Shaping a nanobody against a VTC domain-containing protein

The target is a VTC domain-containing protein from Bacteroidota: MFINLPIEPQLSRFTPITLDEMEKVRLMNRIDTKFITNSTNWLHLLPCFGKDYLVQEVMGRRIASYHTIYYDTPHNAMYLAHHNGKKSREKIRIREYADTRQTFLEIKDKSNKGRTDKKRVLLPETRQVICPADNDFLSRHTLFETDELRPCLENYFERVTLVNRDKTERLTIDTNIRFRNLHTGREQSLPDLVIIELKQDGNCPSLARQLLADHHIHPGGFSKFCIGSVLTDPALKQNRFKPILIQINKTLNYELFS

The starting binder is a nanobody of 118 residues: EVQLVESGGGLVQPGGSLRLSCTASGMIDYIYDRGWYRQAPGNQRELAATIDTYGDPSYADSVKGRFTISRDKNTVYLQMNSLKPEDTAVYYCHLVKDLGDDLIRAYWGQGTQVTVSS

The predicted pose of the binder on its target:
Amino acid sequence: MFINLPIEPQLSRFTPITLDEMEKVRLMNRIDTKFITNSTNWLHLLPCFGKDYLVQEVMGRRIASYHTIYYDTPHNAMYLAHHNGKKSREKIRIREYADTRQTFLEIKDKSNKGRTDKKRVLLPETRQVICPADNDFLSRHTLFETDELRPCLENYFERVTLVNRDKTERLTIDTNIRFRNLHTGREQSLPDLVIIELKQDGNCPSLARQLLADHHIHPGGFSKFCIGSVLTDPALKQNRFKPILIQINKTLNYELFS
Amino acid sequence: EVQLVESGGGLVQPGGSLRLSCTASGMIDYIYDRGWYRQAPGNQRELAATIDTYGDPSYADSVKGRFTISRDKNTVYLQMNSLKPEDTAVYYCHLVKDLGDDLIRAYWGQGTQVTVSS
């Protein structure tokens, strides 16, 4: 049984910010930091943001839902590039934005200069698979051939987005994180795991950074693709992910693997 | 919020030309791409043409060489030449905004009918 903490009453106390209002905000000199924590700690932290933060509301909802299918080669080329720390690496995914019922095929490409480039194409509402109609898009944006790509990992999560009133920082808080491996058939749910990503203007003080530190929430790198793959496929090489897996076990106070 | 208004559809004889327009109101920064999908009766909606933020077009194989997509501020155009009966469909303008951090949204127009018939 998965226990979802009821955060909606607490979220209703926040002033909303609309997507249109978000379009008028631009962060300069941006610093991005990821953190992990558990649901109990997050529930205690959430009210501390109080009147200083706005909650994103889209189509009347303050909690957004995401469904993702990751693609890789049969020999896990993209997974291995990430695991081995290659500076030039890609992710290819189909992601549904459930609140708007919109689905995109996305290629996220990180270059050896650290620059991230993301390419997208909108898919018909009912399609969640790569098909021949996507060949022109794929051939333009990736060196992987379309007939090499197979769906490998399915992911679901929910997201709350907070913005401070000065619009110098944003937080995304991902909860209800679930994985299904499309090769092994193994599933893994992480109902108590909370991932926070703080995006801040480096030239401004950060109340969010202070609040996270006060609650003993420390930075931790987390890739849903990589960790979801490791947790659902025991045959994968995983030695370089051992520190973050240990941090997750410690954060959740139970053993997800042995 | 973005509203998309298409115009330029209609009835044309085979071999003829039409120019579709789609004007966005309320539009500001962060446009990732724009373009046209089409849907013939009984078929799924399919991509006809897109143009990205850098001005790079992409076309479905069935229209390549005959259709040309272009843009001007808040308006995207589809020049359709050498029209065939198979081009008969409702043409939908689309626009994608990407605000970063997985804040991405697509918008659709109401559609404009194109009919290619003698």

Numbering is sequential along each chain, not an antibody scheme. Every structure and change in binding described here is computed rather than measured.

The site combines strands with a helix carrying L19, M22 and E23. The strands present basic residues, including R93, R95, K118, R120, R159, R170 and K199, along with the aromatic Y97 and F104. The binder's CDR3 meets the charges with D98, D101 and D102, and the rings with I104. Each mutant is compared with the baseline, the best design so far.

Problem: Are Y32N and D98E predicted to leave binding better or worse than the baseline?

Solution: Far worse, with no reliable pose. In the baseline, binder Y32 lies against target K119 and R120, and D98 forms a salt bridge with R120. Glutamate keeps the charge but reaches farther. Both substitutions touch the same arginine, so neither can be singled out.

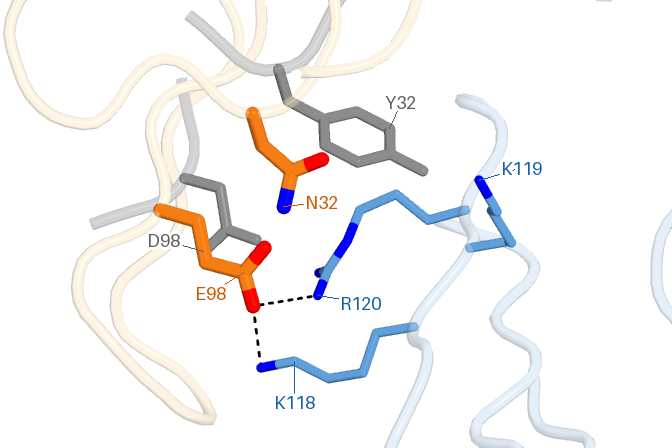
D98E and Y32N near target K118, K119 and R120, with old side chains gray, new ones orange and target residues blue. These views use one predicted model apiece and draw its polar contacts as dashes; the discussion ignores those that don't recur across predictions.

Problem: With Y30W, D98E and I104Y, would you expect a stronger or weaker binder?

Solution: Much weaker, and again the model cannot place it confidently. Binder Y30 rests on target E23, while I104 sits against target Y97, F104 and R120. Larger rings may not fit, though D98E is common to both setbacks.

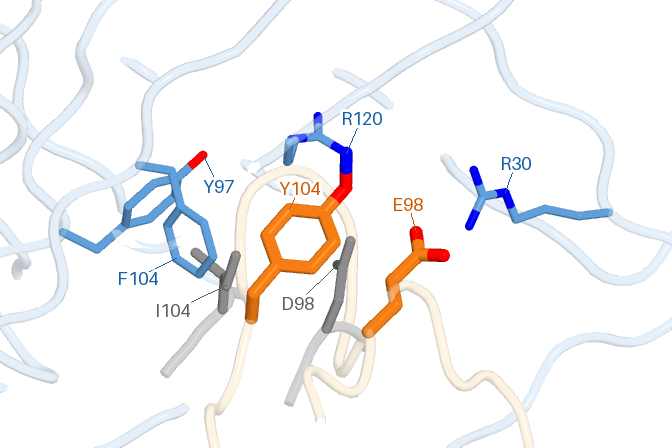
I104Y and D98E with target R30, Y97, F104 and R120.

Problem: Do D52T, Y54D and L103I strengthen or weaken the modelled complex?

Solution: They strengthen it and are carried forward. Binder L103 only grazes target M22, Q56 and R170, whereas isoleucine settles against Q56. CDR2 positions 52 and 54 make no steady contact before or after. Better packing may help, but the contacts cannot assign the credit.

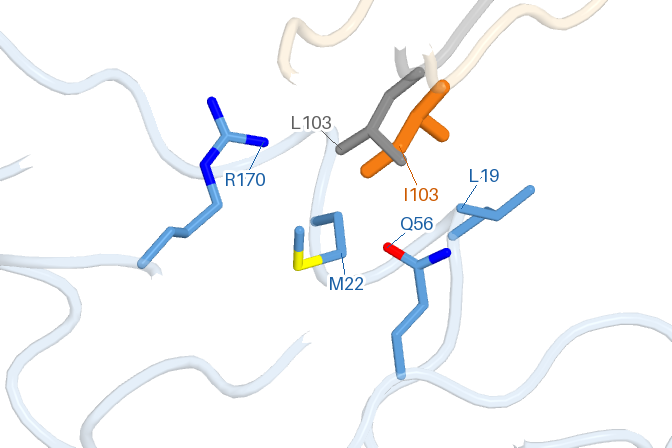
L103I with target L19, M22, Q56 and R170.

Problem: Is predicted binding better or worse after Y32N and I104L?

Solution: Far better, and this becomes the baseline. Binder N32 keeps the tyrosine's packing and backbone hydrogen bond with target R120, and L104 keeps the isoleucine's neighbors. The pose shifts, however, bringing binder L47 onto target L122 and P124, and T52 onto V121. The gain may come from this reseating. Y32N is evidently tolerable here, which adds to the suspicion on D98E.

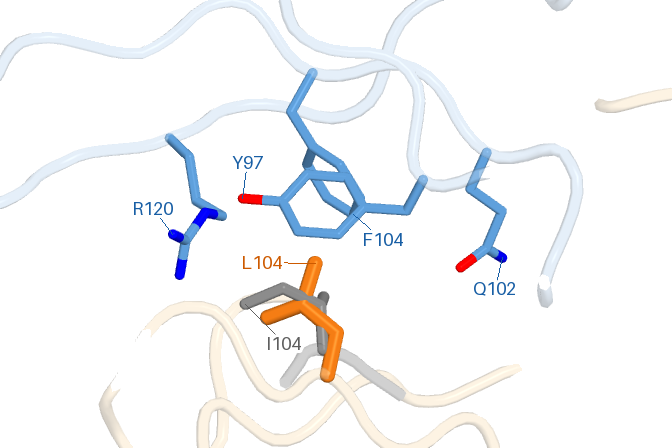
I104L with target Y97, Q102, F104 and R120.

Problem: If D54L and K97M were made, would you predict a stronger or weaker binder?

Solution: Much weaker, with no dependable pose. Binder D54 by now forms a salt bridge with target K119 and touches H141, while K97 pairs with target E23. Hydrophobic replacements can make neither salt bridge, a likely cost.

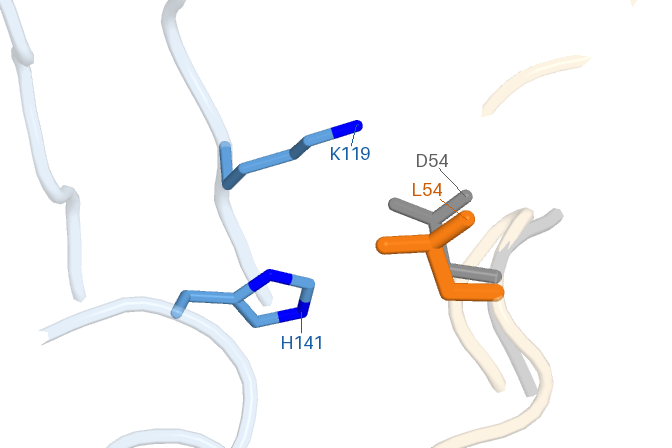
D54L, laid onto the earlier design's pose, with target K119 and H141.

Problem: Should we expect Y30G, S58G and D98G to strengthen or weaken the complex?

Solution: They weaken it greatly. Binder Y30 loses its packing on target R26, S58 its hydrogen bond to the L122 backbone, and D98 its salt bridge with R120. Binder N32 also lets go of R120. Glycine offers no side chain to replace these contacts and may loosen the loops too.

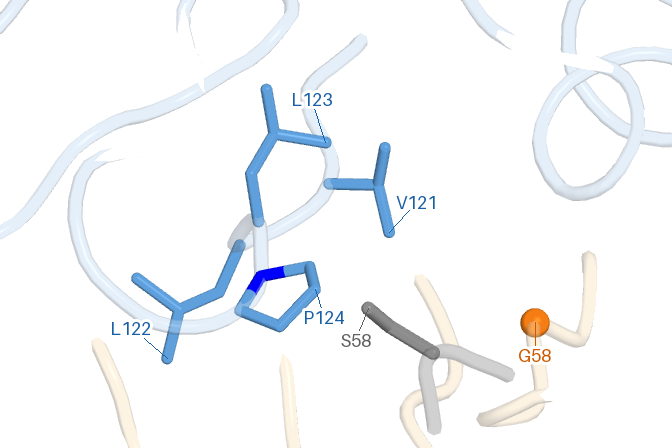
S58G with target V121, L122, L123 and P124.

Problem: Tell me whether G55E and D56F make predicted binding better or worse.

Solution: Worse. Binder D56 sits on a target helix, packing on F137, pairing with R140 and hydrogen bonding to H141. Phenylalanine packs on D136, F137 and R140 but gives up the polar bonds, and binder E55 finds no steady partner. Extra packing seems a poor trade for charge here.

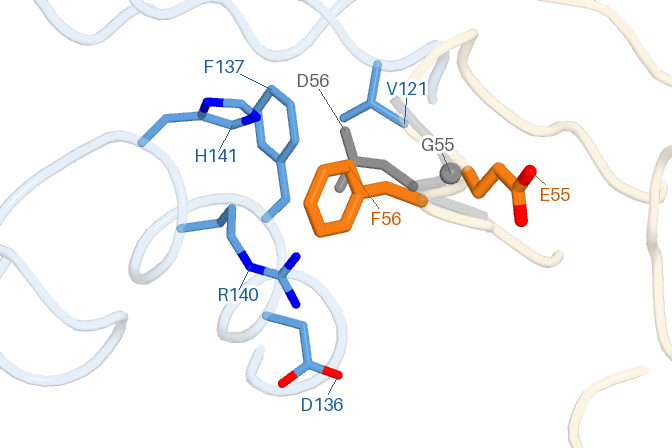
D56F and G55E with target V121, D136, F137, R140 and H141.

Problem: Would Y59F, L99Q and L104F give a stronger or weaker binder in the model?

Solution: Much weaker, and its placement is uncertain. In the baseline, binder Y59 just brushes target P124, L99 rests on E23, and L104 lies against Y97, F104 and R120. A ring may crowd position 104, but making position 99 polar could also matter.

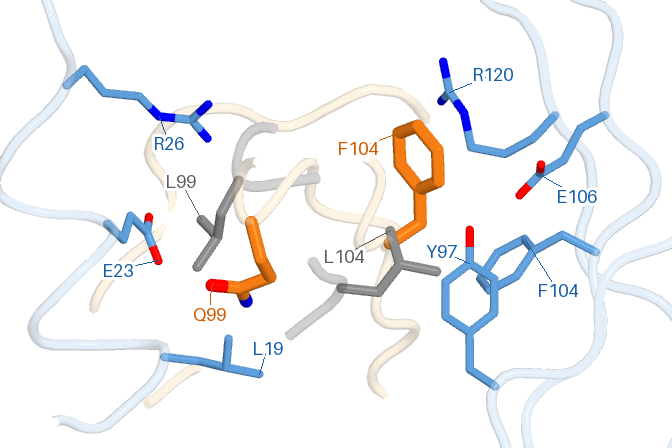
L104F and L99Q with target L19, E23, R26, Y97, F104, E106 and R120.

Problem: Are Y30W, N32Q and D101E predicted to strengthen or weaken the complex?

Solution: Neither; binding looks about equal, so the baseline stays. Binder W30 still packs on target R26, and Q32 still holds R120. E101 keeps the salt bridge with target R170 and trades the one with K199 for R30. Having several basic partners nearby may let this position accept a longer acid.

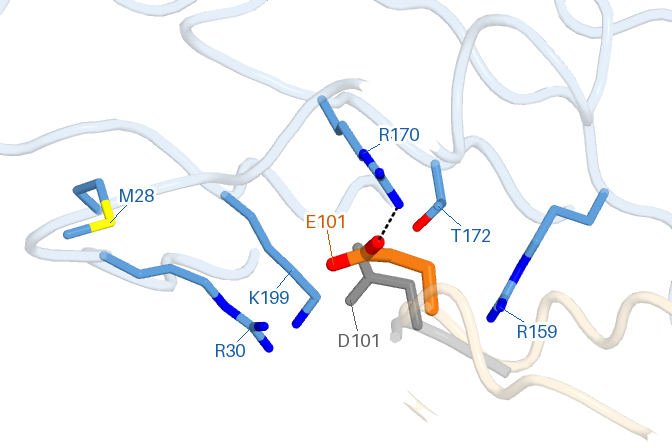
D101E with target M28, R30, R159, R170, T172 and K199.

Problem: Do G55L and L104R leave computed binding better or worse?

Solution: Far worse. Binder R104 gains a hydrogen bond to target Y97 and a salt bridge with E106, but puts positive charge beside R120. The pose shifts, and binder N32 and L47 lose their holds on target R120 and L122. Repulsion is a plausible cause, although binder L55, which makes no steady contact, may contribute.

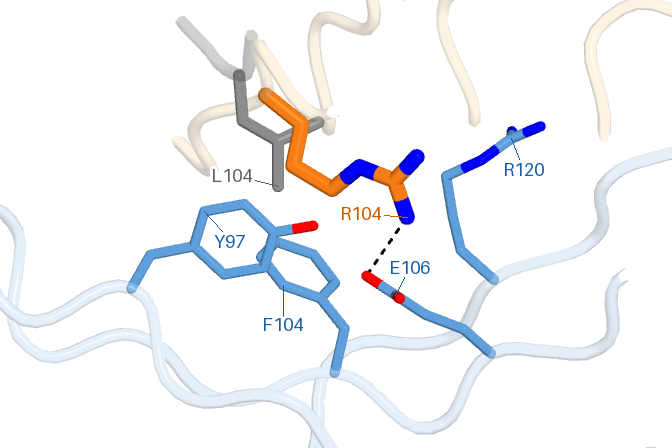
L104R with target Y97, F104, E106 and R120.

Problem: With D54N, D56A and D98S, is the predicted binder stronger or weaker?

Solution: Much weaker, with no convincing pose. These aspartates pair with target K119, R140 and R120 respectively. Asparagine and serine can still hydrogen bond, but the result suggests that this basic surface needs the charge at some or all of these positions.

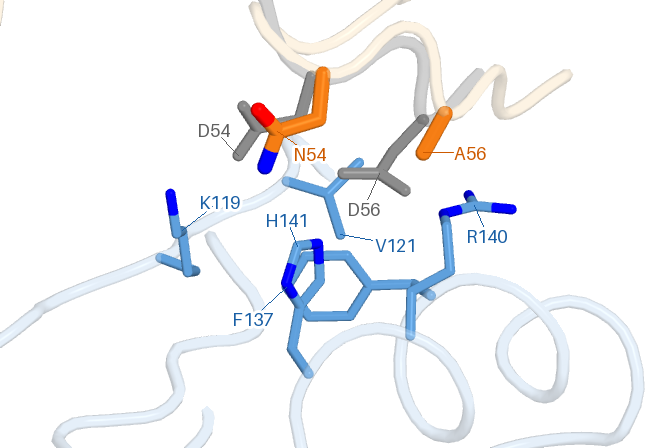
D56A and D54N, laid onto the earlier design's pose, with target K119, V121, F137, R140 and H141.

Problem: Do L104Q, A106H and Y107K strengthen or weaken the predicted complex?

Solution: They weaken it. Binder H106 adds a hydrogen bond to target Q102, and K107 swaps the tyrosine's hydrogen bond to E23 for a salt bridge with D20. Binder Q104 bonds to target Y97 but no longer packs on F104 or R120, and N32 leaves R120 too. The new polar contacts apparently fail to cover those losses.

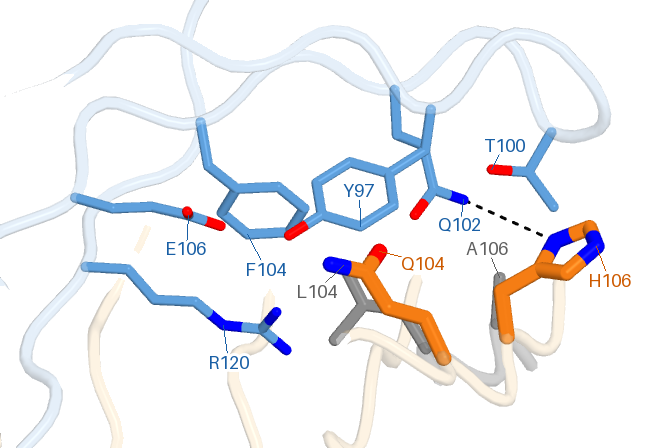
L104Q and A106H with target Y97, T100, Q102, F104, E106 and R120.

Problem: Is binding expected to be better or worse with D29L, L104W and Y107F?

Solution: Far worse, and no pose can be trusted. The substitutions remove the acid pairing binder D29 with target R26 and the hydroxyl through which Y107 can bond to target E23. They also put a very large ring where leucine fits. Any of these could be responsible.

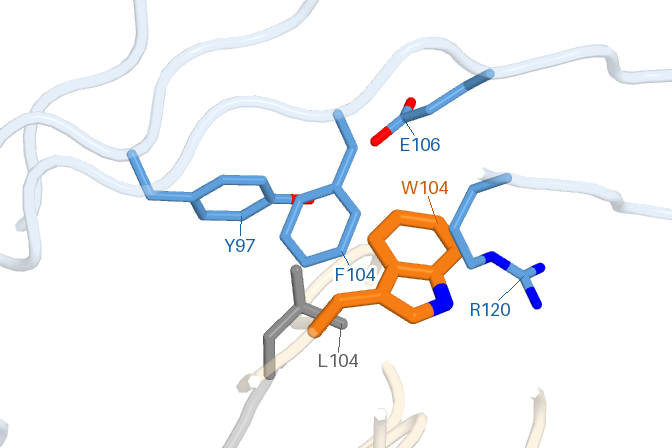
L104W with target Y97, F104, E106 and R120.

Problem: If N32Y, D33T and D56G were made, would the modelled binder be stronger or weaker?

Solution: Much weaker. The restored Y32 contacts target R120 as asparagine does, and binder position 33 has little contact to lose. G56 gives up the bonds to target R140 and H141, while binder L47 and T52 come off target L122 and V121. Either losing the acid or restoring the bulky tyrosine may unseat this side of the interface.

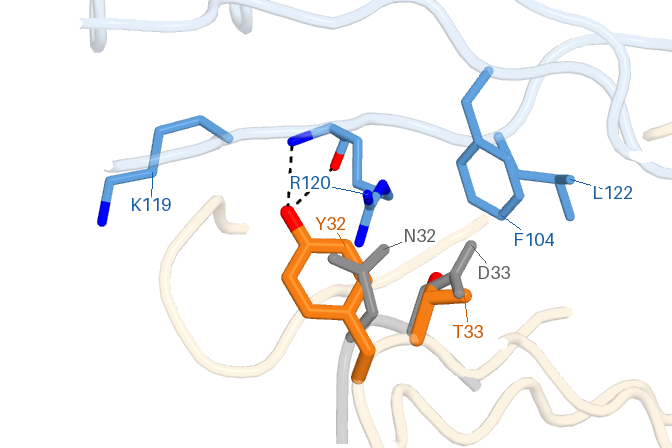
N32Y and D33T with target F104, K119, R120 and L122.

Problem: In the prediction, do Y30N, P57T and V96R strengthen or weaken the complex?

Solution: They strengthen it, giving a new baseline. Binder N30 gives up the packing on target R26, T57 grazes V121 as proline does, and R96 packs on F104 as valine does. Elsewhere, binder D102 gains a salt bridge with target R159, while some other contacts are lost. The contacts do not clearly explain the improvement.

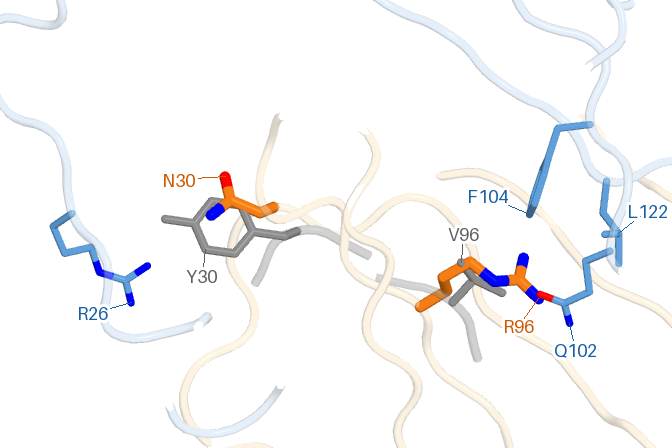
V96R and Y30N with target R26, Q102, F104 and L122.

Problem: Tell me whether D98N and L104R leave predicted binding better or worse.

Solution: Far worse, without a reliable pose. Binder D98 pairs with target R120, and L104 packs against it. Neutralizing one and making the other positive probably turns attraction into repulsion.

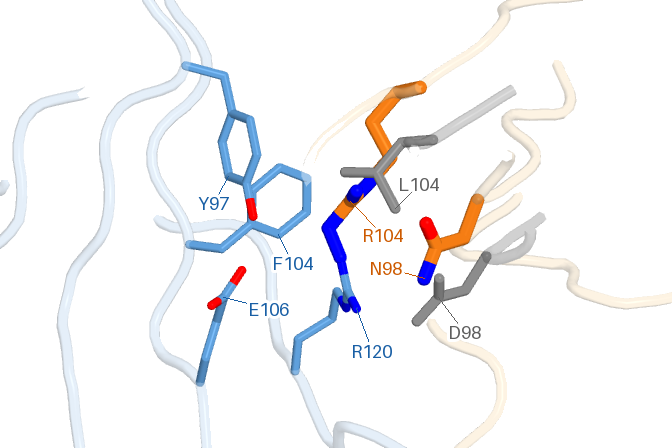
L104R and D98N with target Y97, F104, E106 and R120.

Problem: Would you expect D54L and D56G to make a stronger or weaker binder?

Solution: Much weaker, with the pose again unresolved. Both CDR2 acids disappear, so neither position can form its salt bridge with target K119 or R140. With nothing else changed, this suggests the pair matters, though it does not separate them.

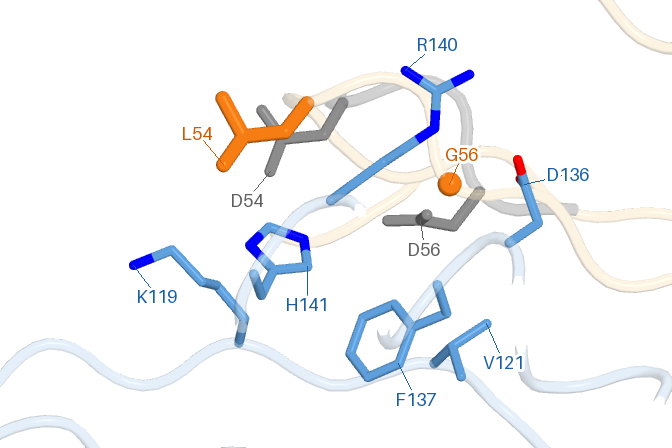
D54L and D56G with target K119, V121, D136, F137, R140 and H141.

The best design carries Y30N, Y32N, D52T, Y54D, P57T, V96R, L103I and I104L. It is predicted to bind far better than the start, with a confidently modelled interface.

Its sequence is: EVQLVESGGGLVQPGGSLRLSCTASGMIDNINDRGWYRQAPGNQRELAATITTDGDTSYADSVKGRFTISRDKNTVYLQMNSLKPEDTAVYYCHLRKDLGDDILRAYWGQGTQVTVSS

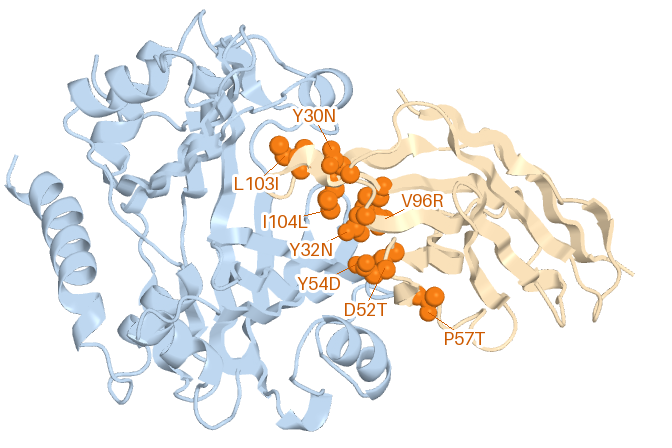
The final complex, with the target pale blue, the binder pale orange and side chains that differ from the start as orange spheres.

The predictions favor a binder that meets this basic surface with well-placed acids. Binder D98 pairs with target R120, and every mutant replacing it fares far worse, even with glutamate. D54 and D56 engage target K119, R140 and H141. Binder position 101 appears to accept either acid, while D102, never varied, sits among target R93, R95, K118, R120 and R159.

The models also favor a medium aliphatic side chain at binder position 104, against target Y97, F104 and R120, and an amide at position 32 that holds the R120 backbone. Binder L47, T52 and S58 line the target's V121 to P124 stretch, I103 rests on Q56, and K97 and L99 meet the E23 helix. Since substitutions always come in groups, individual preferences remain inferences. On that evidence, the predictions argue against stripping the acids, lengthening D98, or putting aromatic, polar or positive side chains at position 104.